Researcher: The target is the transcriptional activator HlyU from Hyphomicrobiales, possibly just one domain of it: MSFLKSLFGRKEAKPAGPAGPLKSIEYKGFTIHATPFPEGGQQQLSGVIEKEIDGEMKSHRFIRADRFPGAEEAADFAIAKARQLIDEQGERLFK

The starting design is a 79-residue minibinder: SEEELEAELNITFEFSPNIPRELQNFFWRIKRKVLREGRGDKKLLEKYVKELEEKYGEKYPEEFKEVKRLFRILFRILQ

The predicted pose of the binder on its target:
Amino acid sequence: MSFLKSLFGRKEAKPAGPAGPLKSIEYKGFTIHATPFPEGGQQQLSGVIEKEIDGEMKSHRFIRADRFPGAEEAADFAIAKARQLIDEQGERLFK
Amino acid sequence: SEEELEAELNITFEFSPNIPRELQNFFWRIKRKVLREGRGDKKLLEKYVKELEEKYGEKYPEEFKEVKRLFRILFRILQ
Repeated sequence: MSFLKSLFGRKEAKPAGPAGPLKSIEYKGFTIHATPFPEGGQQQLSGVIEKEIDGEMKSHRFIRADRFPGAEEAADFAIAKARQLIDEQGERLFK
Repeated sequence: SEEELEAELNITFEFSPNIPRELQNFFWRIKRKVLREGRGDKKLLEKYVKELEEKYGEKYPEEFKEVKRLFRILFRILQ
């Protein structure tokens, strides 16, 4: 079960949860979800990296201090950052 | 328990490049304590935010605002 699915996509578990990821892409076997959210009148840079390992969905959430006036820009930067984290750490992100 | 699950959340925070190292070290140390030892303890988090404000609020007035804001985000995640 993906981290985002446990927050947004579970039929029974999340009736009032956040809308869902603004963007999702696949990168080197990982799934990247851009998850910016309103904070202080701007959009907080936030994302989730997940991958199924040994039949279990693993996830890593990251939040950067950066904020943006629009959600699309925040999402684009979150995806760029997620690629960097995957390149640097790979599966070590889940430890 | 839900508190144990939240403490096992795999989450990282990254600061703007201009944030002084001593503020980053303070946040990092407290984040670790809150997630591992005091998870869900609102009073402990509020105590650390007050301590940060007393030590650094005048010295780093703008930088402190970012760190305090990131603490609030952490707190919201832990609820």

How does it sit?

Modeller: The binder's strand, from Ile11 to Glu14, pairs with the target's backbone at Arg61, Ile63 and Ala65. Its fourth helix rests against target Phe37, Glu39, Gln44, Ala65 and Arg67. Every structure and every gain, loss or tie here is a computational estimate, not a measurement.

Researcher: Binder Asn10 grazes target His60, Arg61, Phe94 and Lys95. Glu14 forms salt bridges with target Arg64 and Lys81. What do Asn10→Tyr and Glu14→Asp do to affinity?

Modeller: They lower predicted affinity sharply. No reliable pose emerges, so contacts cannot show whether the bulky ring or the shorter acid is responsible.

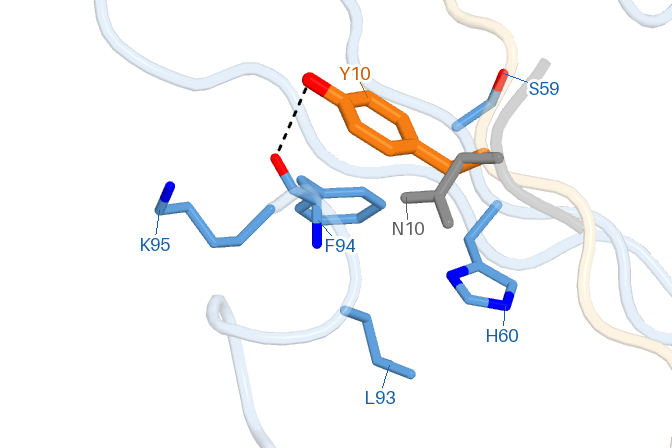
Asn10→Tyr near target His60, Phe94 and Lys95, with the old side chain gray, the new one orange and target residues blue. In every panel, a dashed line is a polar contact in that particular model; the description keeps to bonds found in a majority of the models.

Researcher: Binder Ile11 lies against target Arg61, while Ile30, Val34 and Gly40 make no lasting contact. Does binding rise after Ile11→Thr, Ile30→Val, Val34→Ala and Gly40→Ala?

Modeller: No, predicted binding falls steeply, and the placement is uncertain. Trimming the second helix's side chains might loosen the fold, but no mutation is isolated.

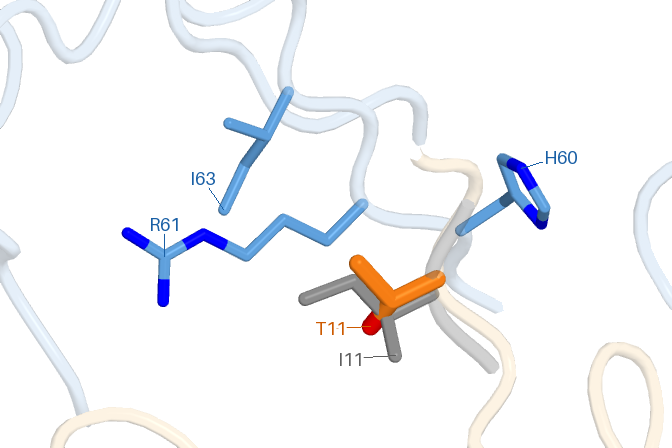
Ile11→Thr beside target His60, Arg61 and Ile63.

Researcher: Leu70, in the fourth helix, touches target Ala65. Does Leu70→Met make this a weaker binder?

Modeller: No, a stronger one in the prediction. Met70 reaches target Ile63 and Arg64 as well as Ala65, and binder Ile73 now meets Ile63. The longer, flexible side chain probably fits better against the target's strand. This becomes the best design so far.

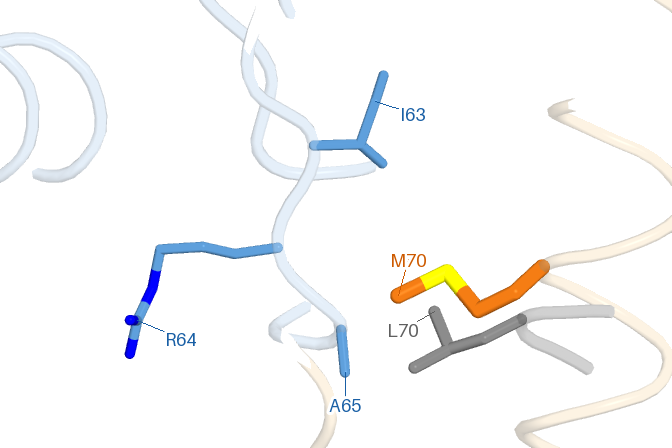
Leu70→Met with target Ile63, Arg64 and Ala65.

Researcher: Glu14 still bridges to target Arg64 and Lys81, and loop residue Phe15 brushes target Ala65. Do Glu14→Asp and Phe15→Tyr help or harm?

Modeller: They harm predicted binding badly. Asp14 keeps the backbone pairing and the Arg64 bridge but loses Lys81, while Tyr15 still only skims Ala65. The pose shifts, and binder Asn10 loses hydrogen bonds to target His60 and Leu93. Either mutation could be responsible.

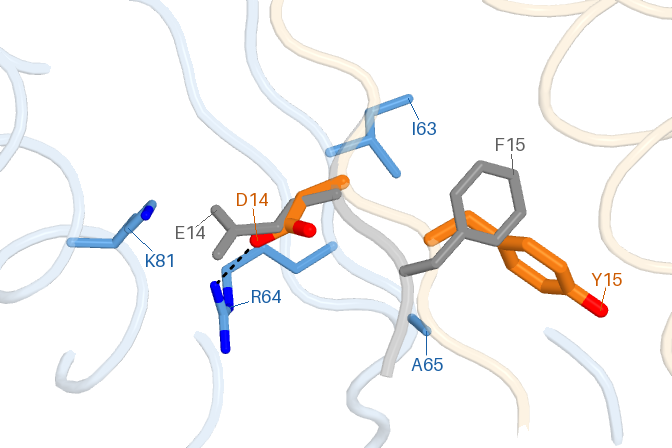
Glu14→Asp and Phe15→Tyr with target Ile63, Arg64, Ala65 and Lys81.

Researcher: Phe64, in the binder's fourth helix, has no steady target contact. Is Phe64→Val an improvement or a regression over the best design so far?

Modeller: Neither; it is predicted to perform on par. Valine also stays clear of the target, which probably explains the tolerance. Phe64 is retained.

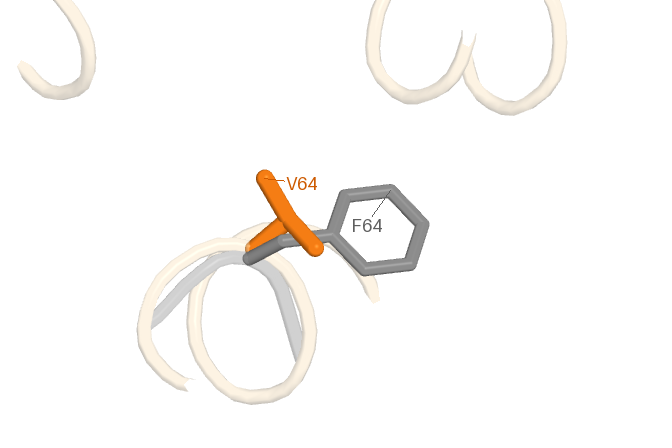
Phe64→Val, with no target residue close enough to draw.

Researcher: Binder Glu8 touches target Ser2 and Phe3, Ile11 touches Arg61, Glu14 has its salt bridges, and Glu58 is off the interface. Do Glu8→Ala, Ile11→Thr, Glu14→Asp and Glu58→Lys impair binding?

Modeller: No, they improve predicted binding, and all four carry forward. Ala8 lets go of the target, Lys58 makes no contact, and Thr11 still rests on Arg61. Asp14 keeps its backbone pairing without the salt bridges, and binder Asn10 now bonds to target His60 through backbone. These contacts don't explain the gain, but Thr11 and Asp14, both seen in poorer mutants, are evidently acceptable in this company.

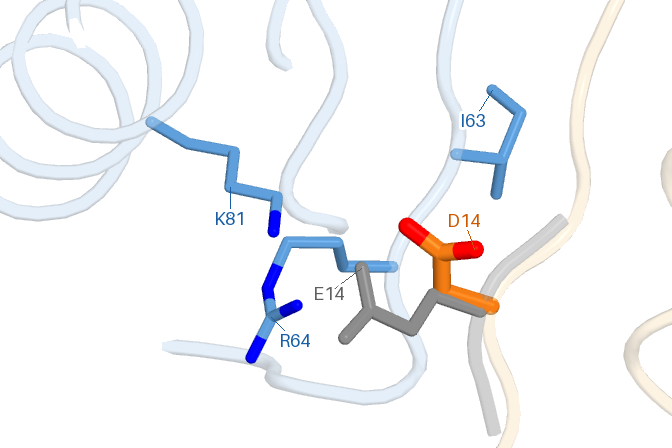
Glu14→Asp with target Ile63, Arg64 and Lys81.

Researcher: Binder Thr12 hydrogen-bonds to target His60, and Glu66 touches Ala65. Arg69 lies against target Glu39 and Arg67 and hydrogen-bonds to Gln44 and the Ala65 backbone. Ile73 contacts target Phe37, Gln44 and Ile63. What do Thr12→Val, Glu66→Lys, Arg69→Leu and Ile73→Leu do to affinity?

Modeller: They lower it greatly in the prediction, leaving no dependable pose. Valine and leucine cannot make the side-chain hydrogen bonds of Thr12 and Arg69, a plausible cost, though the effects cannot be separated.

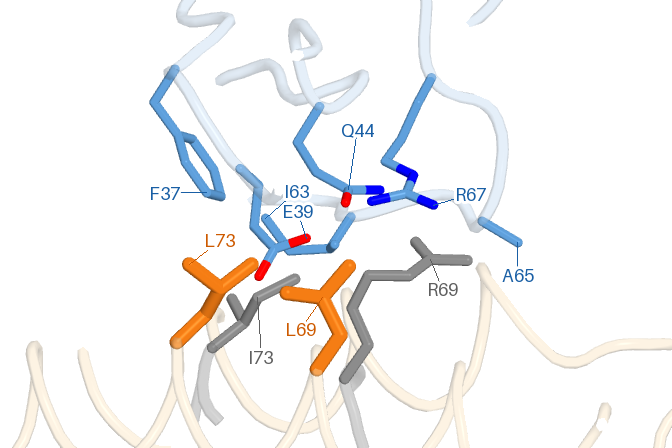
Arg69→Leu and Ile73→Leu, overlaid on the earlier design's pose, with target Phe37, Glu39, Gln44 and Arg67.

Researcher: Binder Asp14 pairs with the target's strand and leans on Arg64, while Ile77 grazes target Arg61. Does binding rise after Asp14→Glu and Ile77→Val?

Modeller: No, it is predicted to fall. Glu14 regains salt bridges to target Arg64 and Lys81, and Val77 remains marginal. However, the pose shifts and binder Asn10 loses its backbone bond to target Arg61, which may outweigh the added bridges.

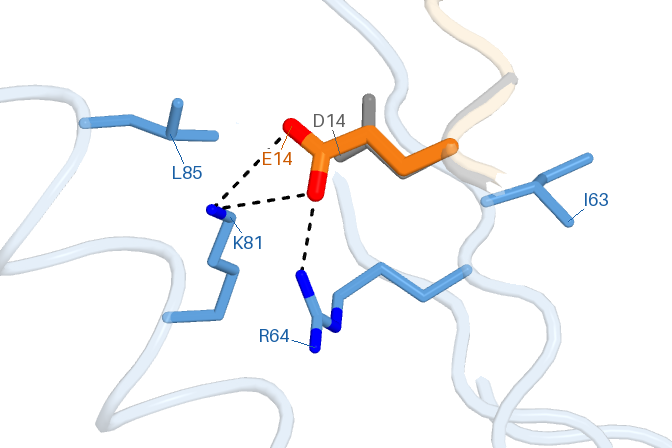
Asp14→Glu, with the old binder overlaid on the new pose, near target Arg64 and Lys81.

Researcher: Thr11 rests on target Arg61, and Arg69 bonds to target Gln44 and Ala65. Do Thr11→Val and Arg69→Lys make a weaker binder?

Modeller: Yes, far weaker as modelled, with no trustworthy placement. Lysine keeps the charge but lacks arginine's flat head with its spread of hydrogen-bond donors. That may matter, although Val11 could contribute too.

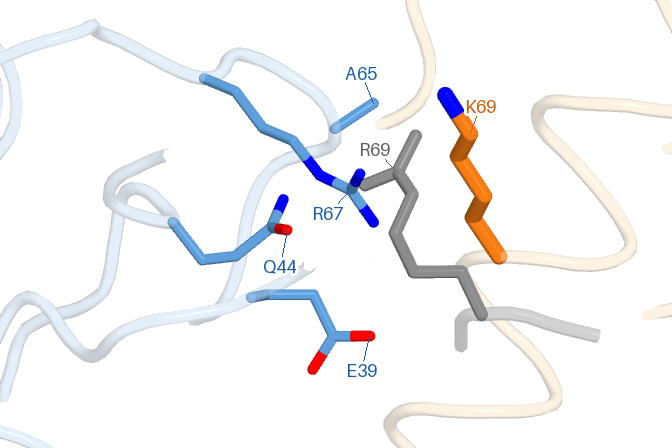
Arg69→Lys with target Glu39, Gln44, Ala65 and Arg67.

Researcher: Thr11 and Arg69 have those same contacts, while Phe15 skims target Ala65 and Met70 presses on it. Do Thr11→Val, Phe15→Leu, Arg69→His and Met70→Arg help or harm?

Modeller: They harm predicted binding severely, and the complex is too uncertain to read. Histidine has less reach than arginine, and Arg70 would bring positive charge near the target's arginines. Both are only possible causes.

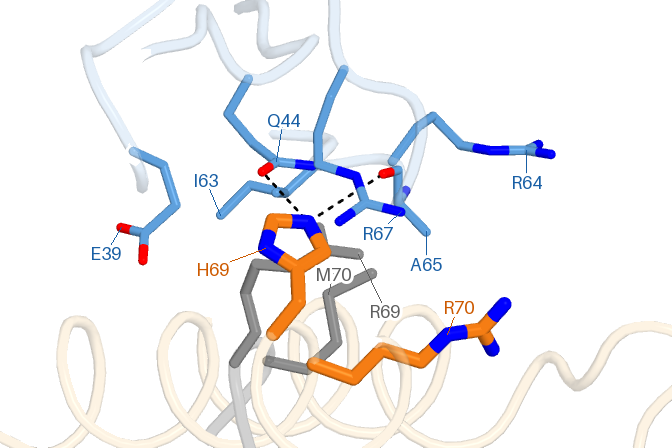
Arg69→His and Met70→Arg with target Glu39, Gln44, Arg64, Ala65 and Arg67.

Researcher: Glu4 and Ala7, in the binder's first helix, make no lasting target contact. Is the mutant with Glu4→Ala and Ala7→Glu an improvement or a regression?

Modeller: A predicted improvement, and it becomes the best design so far. The pose shifts and Glu7 forms a salt bridge with target Arg61, while Ala4 makes no steady contact. The new charge pair is the likely reason, though neither mutation appears alone.

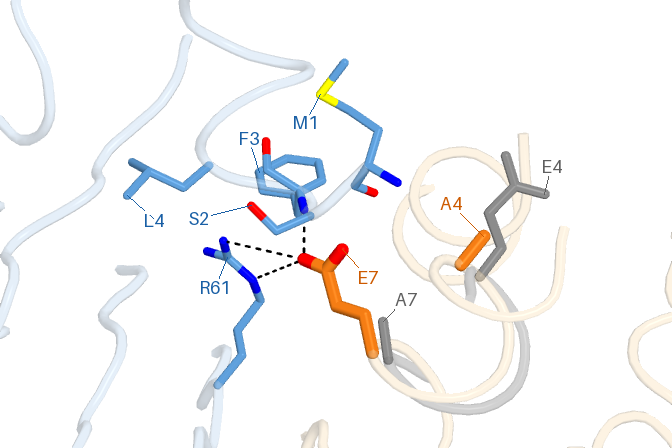
Ala7→Glu and Glu4→Ala with target Arg61 and Met1 through Leu4.

Researcher: Binder Asn10 makes backbone hydrogen bonds with target His60 and Arg61. In this pose, Asp14 bridges to target Arg64. Do Asn10→Gly and Asp14→Glu impair binding?

Modeller: Yes, predicted binding is heavily impaired. Glu14 adds the bridge to target Lys81, but Gly10 keeps only the Arg61 bond. Glycine's flexibility may also unsettle the approach to the binder's strand.

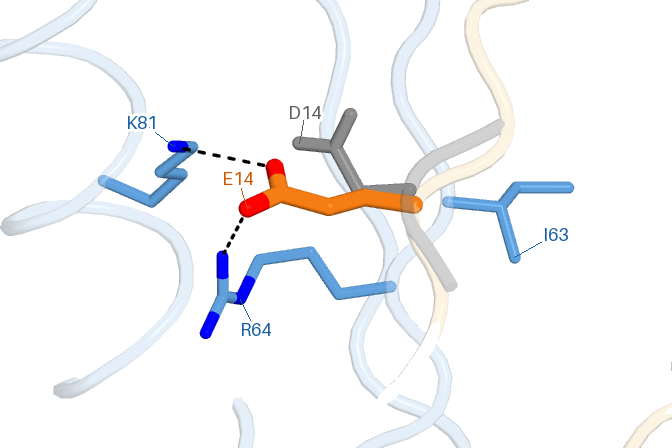
Asp14→Glu beside target Ile63, Arg64 and Lys81.

Researcher: Asp14 has that Arg64 bridge, while the binder's Lys31, Val34 and Leu35 are off the interface. What do Asp14→Glu, Lys31→Arg, Val34→Ala and Leu35→Ile do to affinity?

Modeller: They lower predicted affinity. Glu14 again reaches target Lys81, binder Met70 picks up target Ile63, and the second helix stays away from the target. The contacts offer no explanation for the drop.

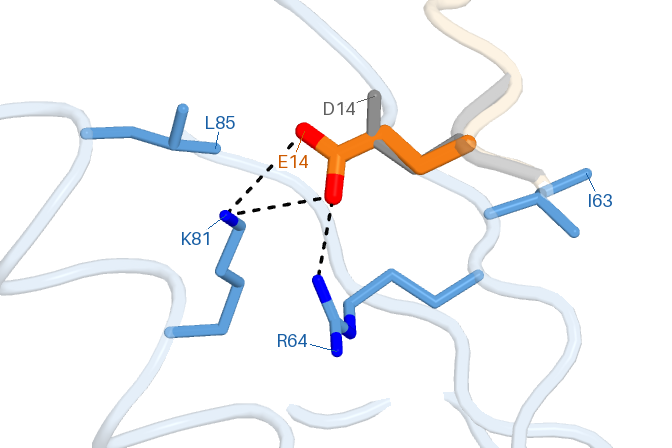
Asp14→Glu with target Ile63, Arg64, Lys81 and Leu85.

Researcher: Arg69 spans target Glu39, Gln44, Ala65 and Arg67, and Ile73 sits against Phe37, Gln44 and Ile63. Does binding rise after Arg69→Leu and Ile73→Gln?

Modeller: No, computed binding falls a long way. Leu69 touches only target Arg67 and loses the hydrogen bonds. Gln73 bonds to target Glu39 and keeps Phe37 and Ile63, but leaves Gln44. Losing arginine's network and putting a polar group on a hydrophobic patch probably both cost something.

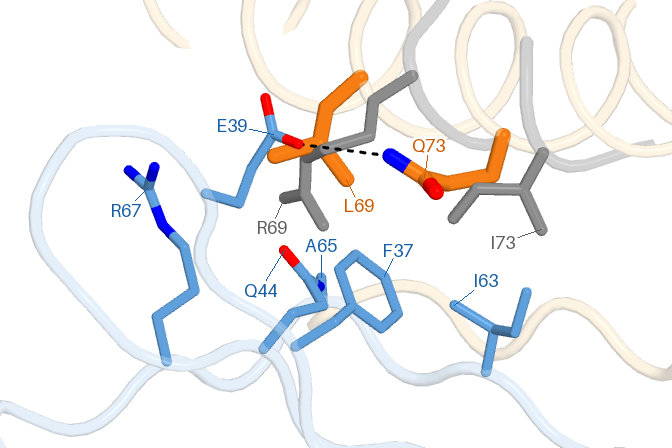
Arg69→Leu and Ile73→Gln with target Phe37, Glu39, Gln44, Ile63 and Arg67.

Researcher: Phe15 only brushes target Ala65, and Ile73 covers that same patch. Do Phe15→Ala and Ile73→Met make a weaker binder?

Modeller: Yes, much weaker by prediction, and no convincing pose remains. Phe15 may support the binder's own fold, or the patch may prefer isoleucine's compact, branched shape.

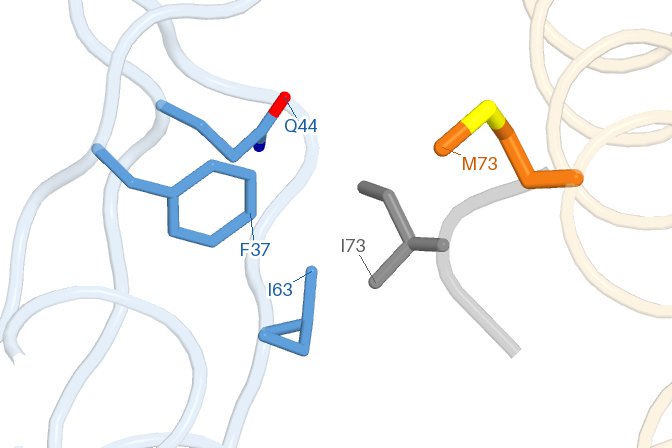
Phe15→Ala's companion mutation Ile73→Met, overlaid on the earlier design's pose, with target Phe37, Gln44 and Ile63.

Researcher: Glu7 bridges to target Arg61, and binder Phe13 lies on target Ile63. Do Glu7→Phe and Phe13→Leu help or harm?

Modeller: They harm predicted binding greatly. Phe7 lies against Arg61 but cannot pair with its charge, and the smaller Leu13 still touches Ile63. This fits a role for the salt bridge, though losing the Phe13 ring may matter too.

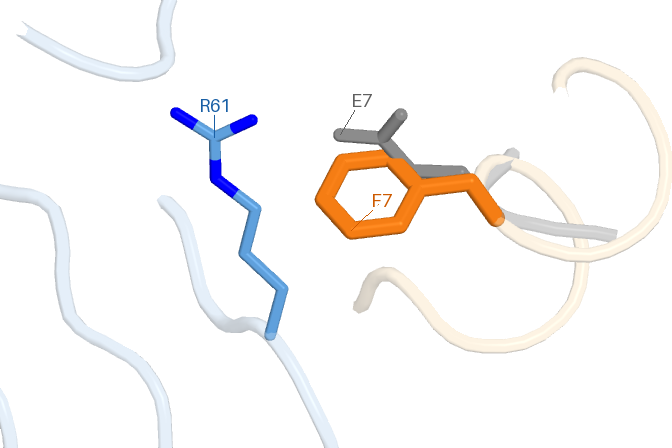
Glu7→Phe, with the old binder overlaid on the new pose, beside target Arg61.

Researcher: Which design is best overall?

Modeller: The one carrying Glu4→Ala, Ala7→Glu, Glu8→Ala, Ile11→Thr, Glu14→Asp, Glu58→Lys and Leu70→Met. It has a confidently modelled interface and is predicted to bind far better than the start: SEEALEEALNTTFDFSPNIPRELQNFFWRIKRKVLREGRGDKKLLEKYVKELEEKYGKKYPEEFKEVKRMFRILFRILQ

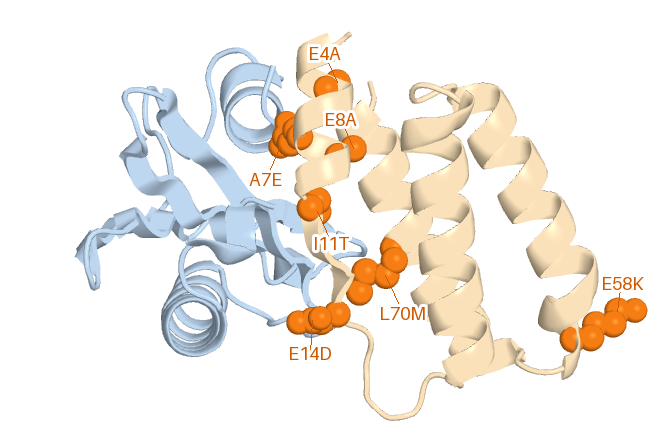
The whole final complex, with the target pale blue, the binder pale orange and side chains that differ from the start as orange spheres.

Researcher: What does this target want from a binder?

Modeller: The predictions favor backbone pairing from binder positions 10 to 14 along target Arg61 to Ala65, with Asn10 and Thr12 hydrogen-bonding to target His60. Acids suit the target's arginines here, with Glu7 facing Arg61 and Asp14 facing Arg64. Thr11 rests on Arg61, and Phe13 covers target Ile63.

On the fourth helix, they favor flexible, hydrophobic Met70 over target Ala65, the only gain traced to a single mutation, and branched Ile73 against target Phe37 and Ile63. Arg69 supplies hydrogen bonds to target Gln44 and Ala65, while binder Arg72 bridges to target Glu39.

They argue against replacing binder Asn10, Phe15, Arg69 or Ile73, since every such mutant is predicted to bind far worse, although each carries other mutations too. Nor do they reward reaching for target Lys81: restoring Glu14 regains that bridge each time, yet never comes with better predicted binding.